The target is a two-component system response regulator from Caulobacter vibrioides.

Target sequence: MPPAVIAVIDDDALVRAAIASLIRSYDYQTIVFASAAEFLATPPEAVSCIVSDLQMPELTGLDLARALHAADGPPLILMTAHSTPSARQDAADAGVRAVLEKPLDPEVLVAVIRDAITDRA

Starting minibinder: MKKIISKEIIREYKKEFFEIFQEVFQGKSISEIQKKLRKALEEFKKFLLAAKKENGEDIDIDELMKEVLDKELLKAIEKVLNMDEKELEEQ

Modelled complex:
């Protein structure tokens, strides 16, 4: 079986590289995007899970969540520097699998990815 | 590399790099972040040198770094090491 492909979306090239490298160290494959718009314009085939920053210019992670929900897309995990109860409720309403607060624990991030992939039917 | 470089040990170093990178976005001093990153990178190089000694010395340490760490992660490390306070504020 080929390794699961995790999409990583973050407008910061440093964070994007670090997250993708970490995810790959757990034997996943990654594909990276600098924005939600870039992802939505050319959606990759066979993505098992998406990890995206919440706060991004133009299209936010919440905008992405709504588009994915409408398209019955893969599970989405959002990362944020500070979540509010209203942001968590909006994410839940949009079908977001999890909202993780920065700074991220590497093991928690990977566990949430693994659970998202395993729970998908 | 013929003698095993442990995937688990490499993962632990990658976790450390990831944690240091997150400090960039927490408003911490760039010079303190750079100091931590240099120290982590030097320790990683020492680990690779020890493993290379057990397998012979066919590979340049910089080439081994590229092979073991992702090229993109290495670029990110180098970018942070070359930042100044002004560039950090613009990020």
């Amino acid at each position: 079986m080929p390794p699961a492909v995790i999409a990583v979306i973050d407008d910061d090239a440093l964070v994007r590289a670090a997250i993708a490298s970490l995810i790959r160290s757990y034997d996943y494959q990654t594909i990276v995007f600098a924005s939600a718009a870039e992802f939505l314009a050319t959606p990759p085939e066979a993505v098992s899970c998406i990890v995206s920053d919440l706060q991004m210019p133009e299209l936010t992670g919440l905008d992405l969540a709504r588009a994915l929900h409408a398209a019955d897309g893969p599970p989405l995990i959002l990362m944020t520097a500070h979540s509010t109860p209203s942001a968590r409720q909006d994410a839940a309403d949009a079908g977001v699998r999890a909202v993780l607060e920065k700074p991220l624990d590497p093991e928690v991030l990977v566990a949430v990815i693994r659970d998202a992939i395993t729970d998908r039917a | 590399m013929k003698k095993i470089i442990s995937k688990e040990i490499i993962r632990e170093y990658k976790k450390e790099f990831f944690e240091i990178f997150q400090e960039v976005f927490q408003g911490k001093s760039i010079s303190e972040i750079q100091k931590k990153l240099r120290k982590a990178l030097e320790e990683f190089k020492k680990f690779l040198l020890a493993a290379k000694k057990e397998n012979g010395e066919d590979i340049d340490i910089d080439e081994l770094m590229k092979e073991v760490l992702d090229k993109e992660l290495l670029k990110a490390i180098e970018k942070v090491l070359n930042m100044d306070e002004k560039e950090l504020e613009e990020q």

The structures and outcomes described here are computed rather than measured, with each design judged at its predicted interface.

## F25E

The binder's Phe25, in helix 1, rests against the target's Asp12, Leu14 and Val15. Is F25E predicted to enhance affinity, reduce it or leave it alone?

It is predicted to enhance it, and this mutant becomes the working design. Glu25 forms a salt bridge with the target's Lys102, although it also sits near the like charges of Asp12 and Asp53. This charged patch probably suits a polar side chain better than an aromatic ring.

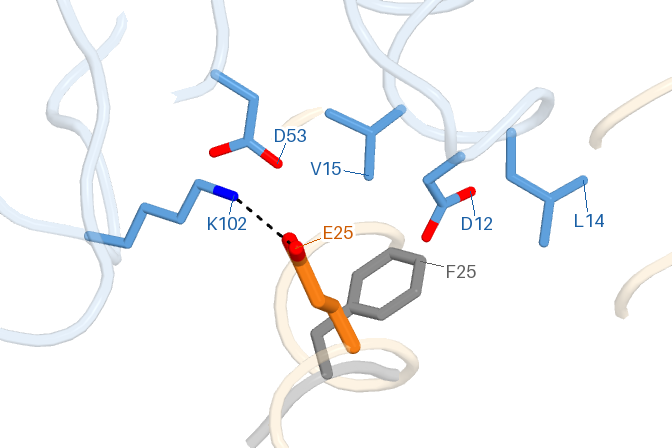
F25E with the old side chain in gray, the new one in orange and the target's Asp12, Leu14, Val15, Asp53 and Lys102 in blue. Throughout, dashed lines are the polar contacts of just the one model drawn; the description keeps to bonds found in a majority of the models.

## D70W

Asp70, in a binder loop, hydrogen-bonds to the target's Ser21 and forms a salt bridge with Arg24. Is the D70W mutant a stronger binder in the model?

No, it is predicted to be weaker. Trp70 lies across the target's Ala17, Ala20, Ser21 and Arg24, but makes neither polar link. A bulky ring may be a poor fit for this loop.

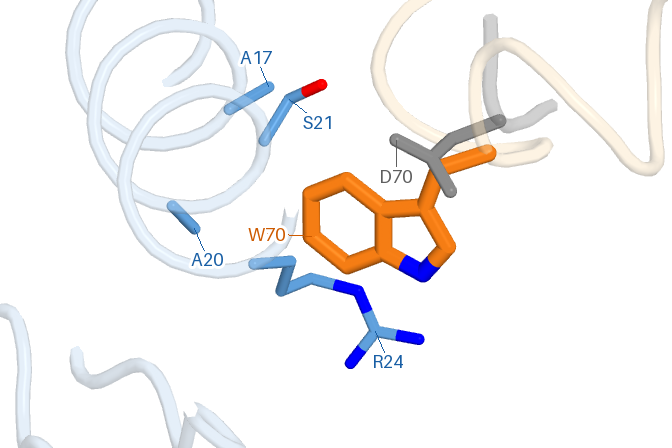
D70W beside the target's Ala17, Ala20, Ser21 and Arg24.

## K71E

The binder's Lys71, in helix 4, has no lasting contact with the target. True or false: K71E is expected to outperform the working design.

False, the two tie. Glu71 also stays clear of the target, which likely explains why reversing the charge matters so little. Lys71 stays.

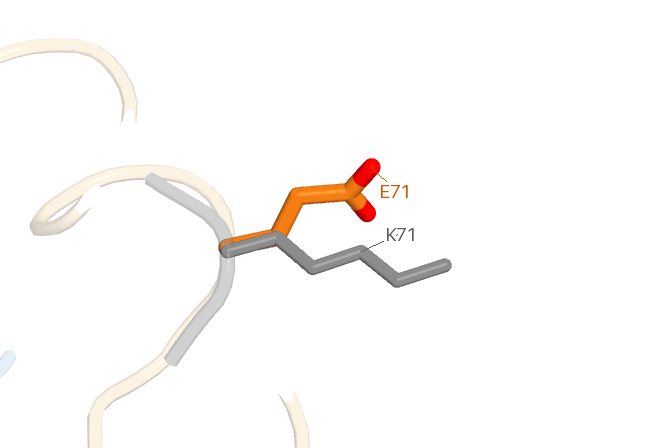
K71E, with no target residue close enough to draw.

## E72S

Next along helix 4, Glu72 only grazes the target's Ala17. If the budget covers only mutants predicted to improve binding, does E72S qualify?

It doesn't; computed binding is flat. Ser72 just brushes the target's Ala17 and Arg24, so this peripheral position seems to need neither glutamate's length nor its charge.

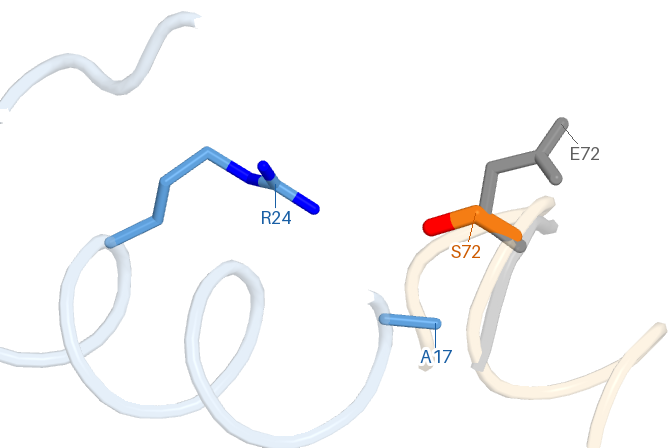
E72S near the target's Ala17 and Arg24.

## D70N

Back in the loop, the binder's Asp70 still holds the target's Ser21 and Arg24. Would D70N be expected to bind better or worse than the working design?

Worse, by the prediction. Asn70 is similar in size but uncharged, and only skims both residues. It may be that a side chain here is worth having only if it makes those polar links.

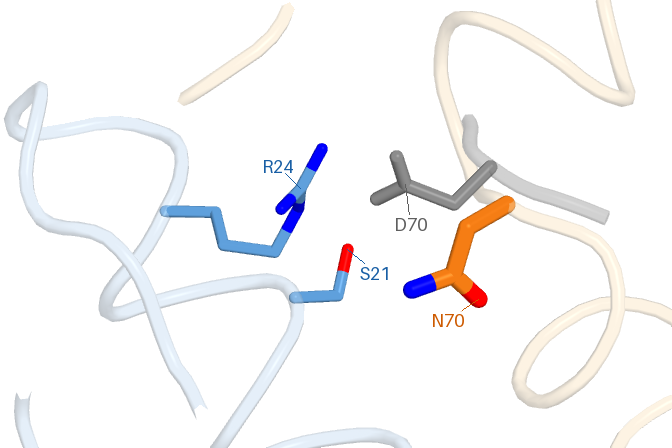
D70N beside the target's Ser21 and Arg24.

## E72I

E72I puts a branched hydrophobic residue where the binder's Glu72 grazes the target's Ala17. Does it compromise predicted binding?

Yes, it does. Ile72 settles against Ala17, but the binder's Leu73 loses the target's Ala18, and the binder's Ala76 loses Leu14. Unlike serine, isoleucine may shift how helix 4 sits.

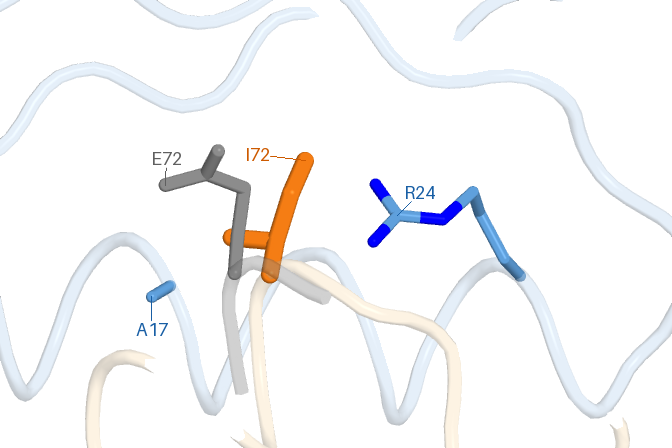
E72I near the target's Ala17 and Arg24.

## Q22Y and L73H

The binder's Gln22 touches the target's Pro103 and Leu104 and hydrogen-bonds to the Leu104 backbone, while the binder's Leu73 covers Ala18 and Ser21. Do Q22Y and L73H together raise, lower or preserve predicted affinity?

They lower it sharply. Tyr22 meets the target's Lys102 and Pro103 without the backbone bond. His73 keeps leucine's partners and adds a hydrogen bond to Ser21. The binder's Lys15 also loses its links to the target's Tyr26 and Glu107. The lost polar contacts are a plausible cause, but neither edit can be blamed alone.

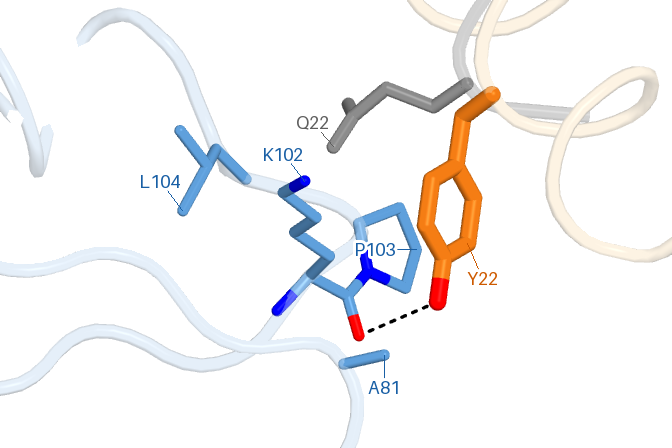
Q22Y beside the target's Lys102, Pro103 and Leu104.

## K15Y

The binder's Lys15, in helix 1, touches the target's Pro106, hydrogen-bonds to Tyr26 and forms a salt bridge with Glu107. Is K15Y predicted to bind more strongly?

No, more weakly. Of those partners, Tyr15 keeps only Pro106. An uncharged ring probably cannot replace a flexible, positive side chain next to the acidic Glu107.

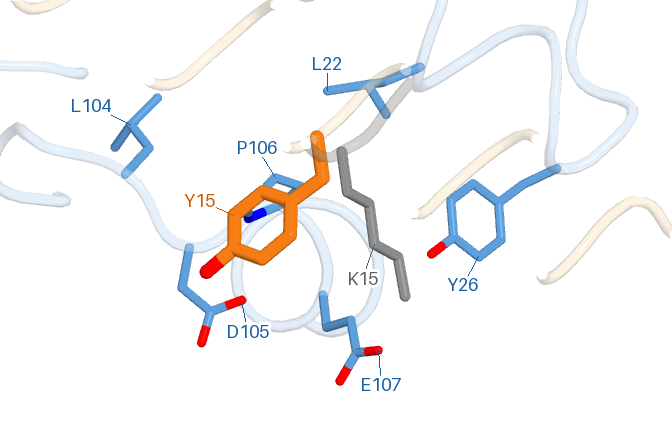
K15Y with the target's Tyr26, Pro106 and Glu107.

## F21M and E72D

The binder's Phe21, in helix 1, leans on the target's Ala18, and Glu72 remains at the fringe of Ala17. True or false: F21M with E72D would beat the working design in the model.

True, and both edits are carried forward. Met21 reaches the target's Leu14 as well as Ala18, while Asp72 stays marginal. Flexible methionine may follow this hydrophobic surface better than a rigid ring, though the pairing leaves the credit unsettled.

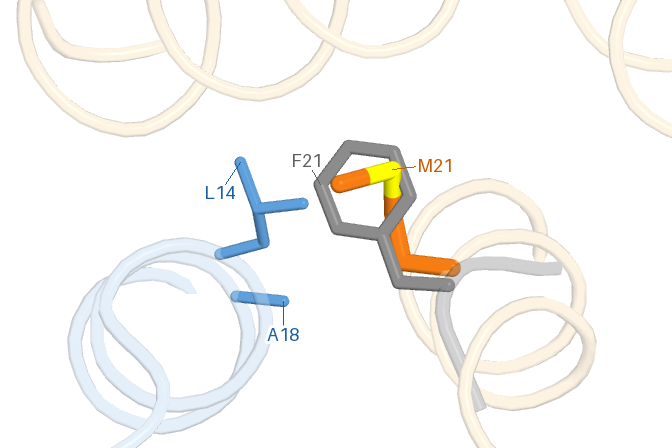
F21M against the target's Leu14 and Ala18.

## F18L

In helix 1, Phe18 sits among the target's Ala18, Ile19, Leu22, Leu104 and Pro106. Does F18L earn a place on a shortlist of predicted improvements?

It does; computed binding goes up, and Leu18 joins the working design. It keeps only Ala18, Ile19 and Pro106 as partners, but the binder's Lys14 now nestles against the target's Ser21 and Leu22 and bonds to the Ser21 backbone. The smaller side chain may let the helix seat more closely.

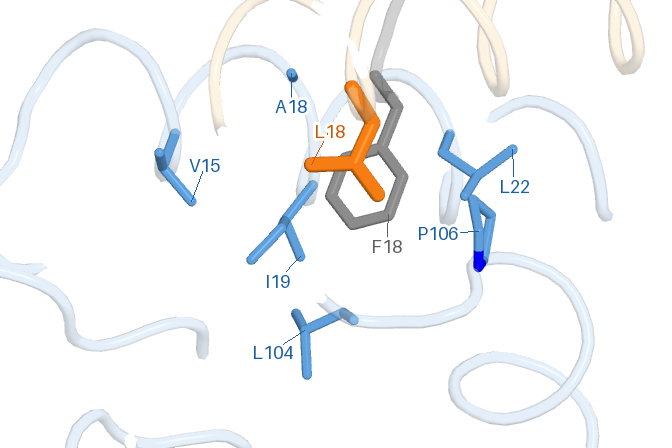
F18L among the target's Ala18, Ile19, Leu22, Leu104 and Pro106.

## K14R

The binder's Lys14 now hydrogen-bonds to the side chain and backbone of the target's Ser21 and lies along Leu22 and Ser25. Should we expect K14R to bind better or worse?

Far worse, the model says. Arg14 keeps the same contacts, so they don't explain the drop. Elsewhere, the binder's Met21, Val24 and Asp70 lose their links to the target's Val15, Leu14 and Ser21, respectively. Arginine's larger head may push the binder out of position.

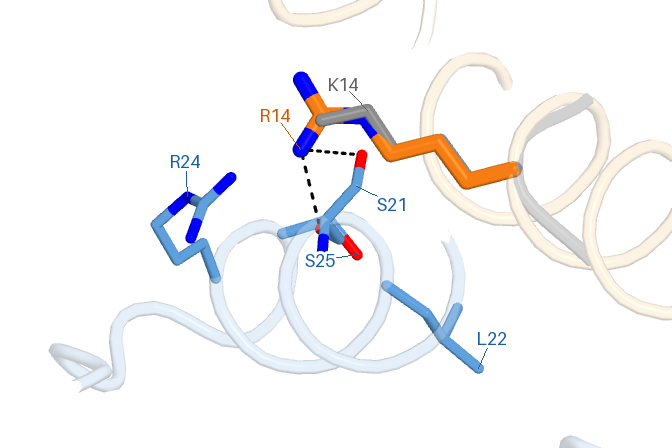
K14R beside the target's Ser21, Leu22, Arg24 and Ser25.

## E19R and D70G

The binder's Glu19, in helix 1, touches the target's Pro106, and Asp70 links to Ser21 and Arg24. Do E19R and D70G together compromise modelled binding?

No, they strengthen it, and both enter the working design. Arg19 keeps Pro106, Gly70 hardly reaches Arg24, and the binder's Leu73 gains the target's Ala17. The Asp70 links are therefore dispensable in this combination. Glycine may relax the loop as tryptophan and asparagine could not, or arginine may suit the region near the target's Glu107. The effects can't be separated.

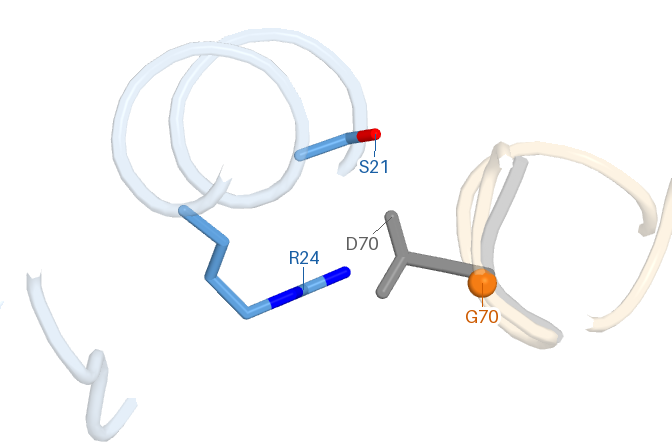
D70G near the target's Ser21 and Arg24.

## V24L and L73A

The binder's Val24, in helix 1, contacts the target's Leu14, and Leu73 covers Ala17, Ala18 and Ser21. Would the model class V24L with L73A as affinity-enhancing, affinity-reducing or neutral?

Strongly affinity-reducing. Leu24, though larger, only grazes Leu14, and Ala73 scarcely reaches Ala17 and Ser21. The binder's Met21 also loses the target's Val15. Looser hydrophobic packing is the likely cause, and either edit could be responsible.

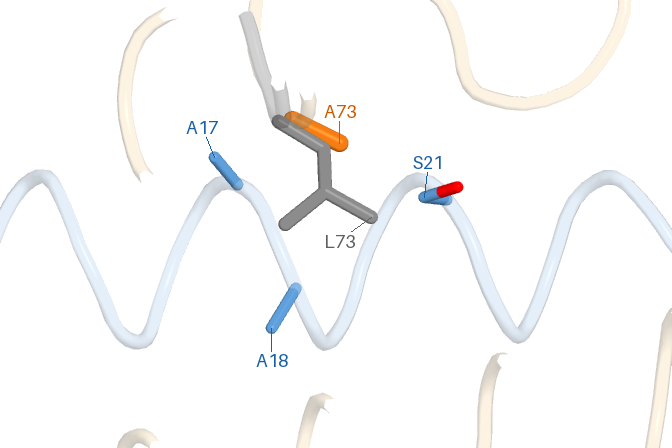
L73A facing the target's Ala17, Ala18 and Ser21.

## K35R

Lys35, in the binder's helix 2, makes no consistent contact with the target. Does K35R make a stronger predicted binder?

No, it is expected to bind about as well. Arg35 keeps the charge and stays off the interface, so there is probably little to gain. Lys35 stays.

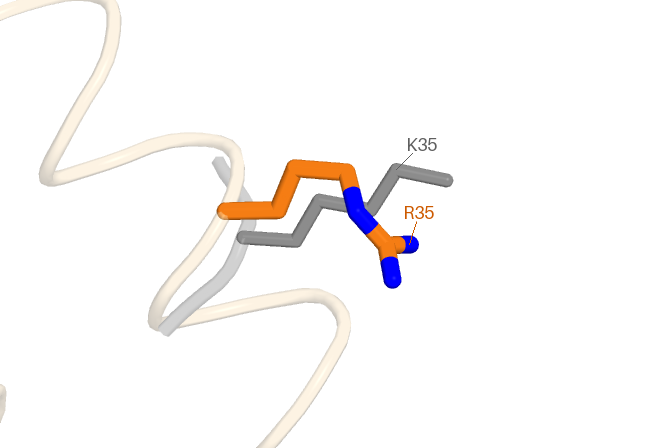
K35R, with no target residue close enough to draw.

## K14R with Arg19 and Gly70 present

In the updated working design, the binder's Lys14 still bonds to the target's Ser21 and lies along Leu22 and Ser25. True or false: K14R is predicted to come out ahead this time.

False, it falls far behind. Arg14 keeps the hydrogen bonds, but the binder's Lys15, Met21 and Leu73 lose the target's Leu22, Val15 and Ala17, respectively. Again, the extra bulk seems to disturb packing elsewhere.

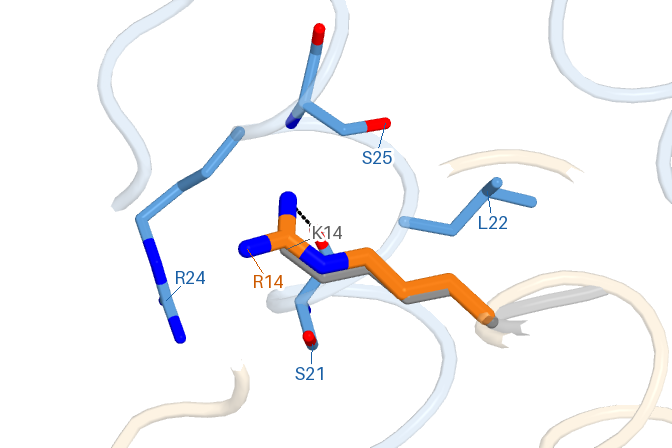
K14R with the target's Ser21, Leu22, Arg24 and Ser25.

## K14R and L73A

The binder's Lys14 and Leu73 both meet the target's Ser21, with Leu73 also covering Ala17 and Ala18. Would K14R with L73A qualify as a predicted improvement?

It wouldn't; computed binding drops steeply. Arg14 keeps its bonds but approaches the like charge of the target's Arg24, and Ala73 loses most of leucine's packing. Since K14R is so costly alone, this says little about L73A.

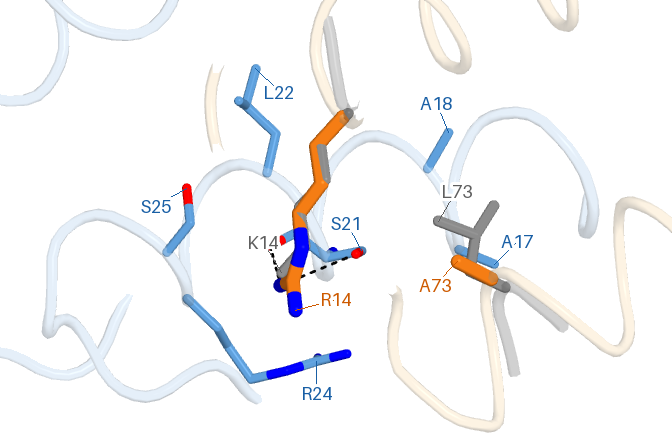
K14R and L73A around the target's Ala17, Ala18, Ser21, Leu22, Arg24 and Ser25.

## K14R and K39E

The binder's Lys14 grips the target's Ser21, while Lys39, in helix 2, has no regular target partner. Is K14R with K39E expected to bind better or worse than the working design?

Much worse in the prediction. Glu39 stays off the interface and Arg14 keeps lysine's contacts. As in every Arg14 mutant, the binder's Met21 loses the target's Val15, which points to arginine as the likely cause.

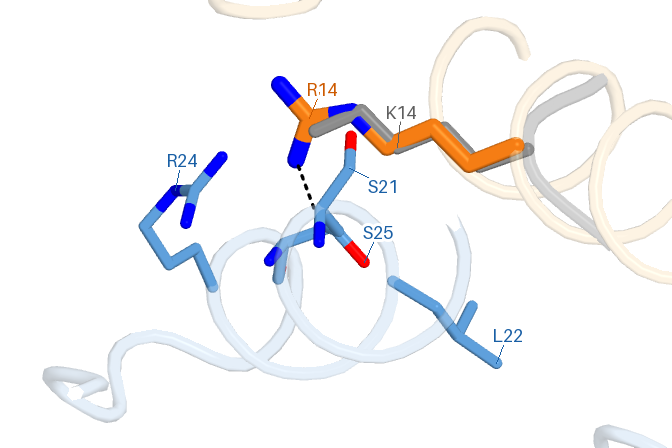
K14R next to the target's Ser21, Leu22, Arg24 and Ser25.

## K79E

In the binder's helix 4, Lys79 now only brushes the target's Leu14. Does K79E harm predicted binding?

No, it is intact, though no better, so Lys79 stays. Glu79 makes the same faint contact, and with no charged partner the reversal probably goes unnoticed.

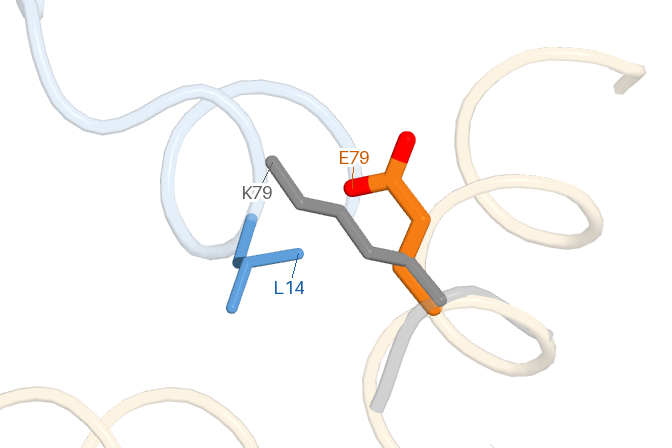
K79E near the target's Leu14.

## E25Q and Q26H

The binder's Glu25 touches the target's Val15 and pairs with Lys102, close to Asp12 and Asp53, while neighbouring Gln26 grazes Pro103. Do E25Q and Q26H enhance predicted affinity, reduce it or leave it unchanged?

They leave it about the same, and neither is kept. Gln25 gives up the salt bridge and the Val15 contact, but escapes the like charges and hydrogen-bonds to Asp12. His26 still only grazes Pro103. The gains and losses at position 25 may cancel out.

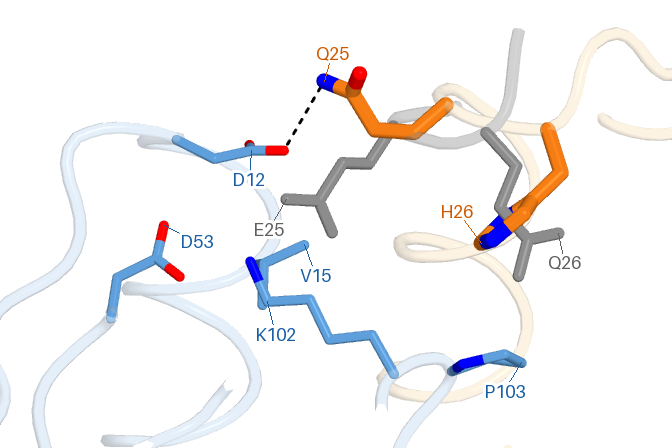
E25Q and Q26H with the target's Asp12, Val15, Asp53, Lys102 and Pro103.

## The design and its target

The best design overall carries F18L, E19R, F21M, F25E, D70G and E72D. It is predicted to bind far better than the starting minibinder, with a confidently modelled interface.

Final sequence: MKKIISKEIIREYKKEFLRIMQEVEQGKSISEIQKKLRKALEEFKKFLLAAKKENGEDIDIDELMKEVLGKDLLKAIEKVLNMDEKELEEQ

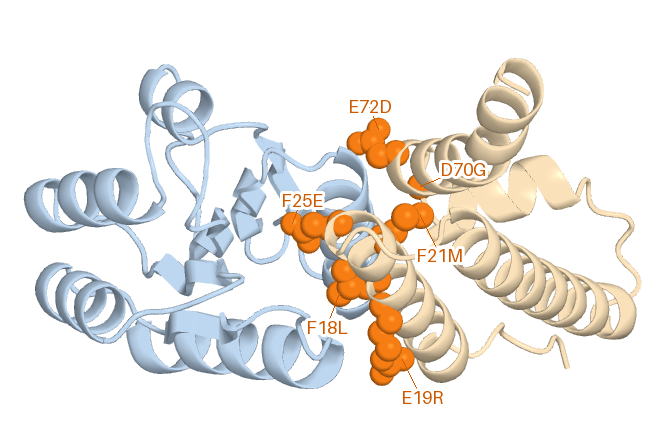
The final complex, with the target in pale blue, the binder in pale orange and the side chains changed from the start as orange spheres.

The predictions favor moderately sized hydrophobic side chains over the target's Leu14, Val15, Ala17, Ala18 and Ile19. The binder's Leu18, Met21, Val24 and Leu73 cover this patch, helped by Ala76 and Val80. Leucine does better than phenylalanine at position 18, while the support for positions 21, 24 and 73 comes only from paired edits.

Around that patch, they favor well-placed polar groups: the binder's Lys14 at the target's Ser21, Lys15 at Glu107, and Gln22 at the Leu104 backbone. Binder position 25 does well with glutamate, and apparently glutamine, facing the target's Asp12 and Lys102. Glycine at binder position 70 is favored in combination with Arg19, while positions 35, 71 and 79 tolerate the swaps tried.

On the binder, the predictions argue most clearly against arginine at 14. They also disfavor tyrosine at 15, phenylalanine at 25, tryptophan or asparagine at 70, isoleucine at 72, and the pairs Q22Y with L73H and V24L with L73A.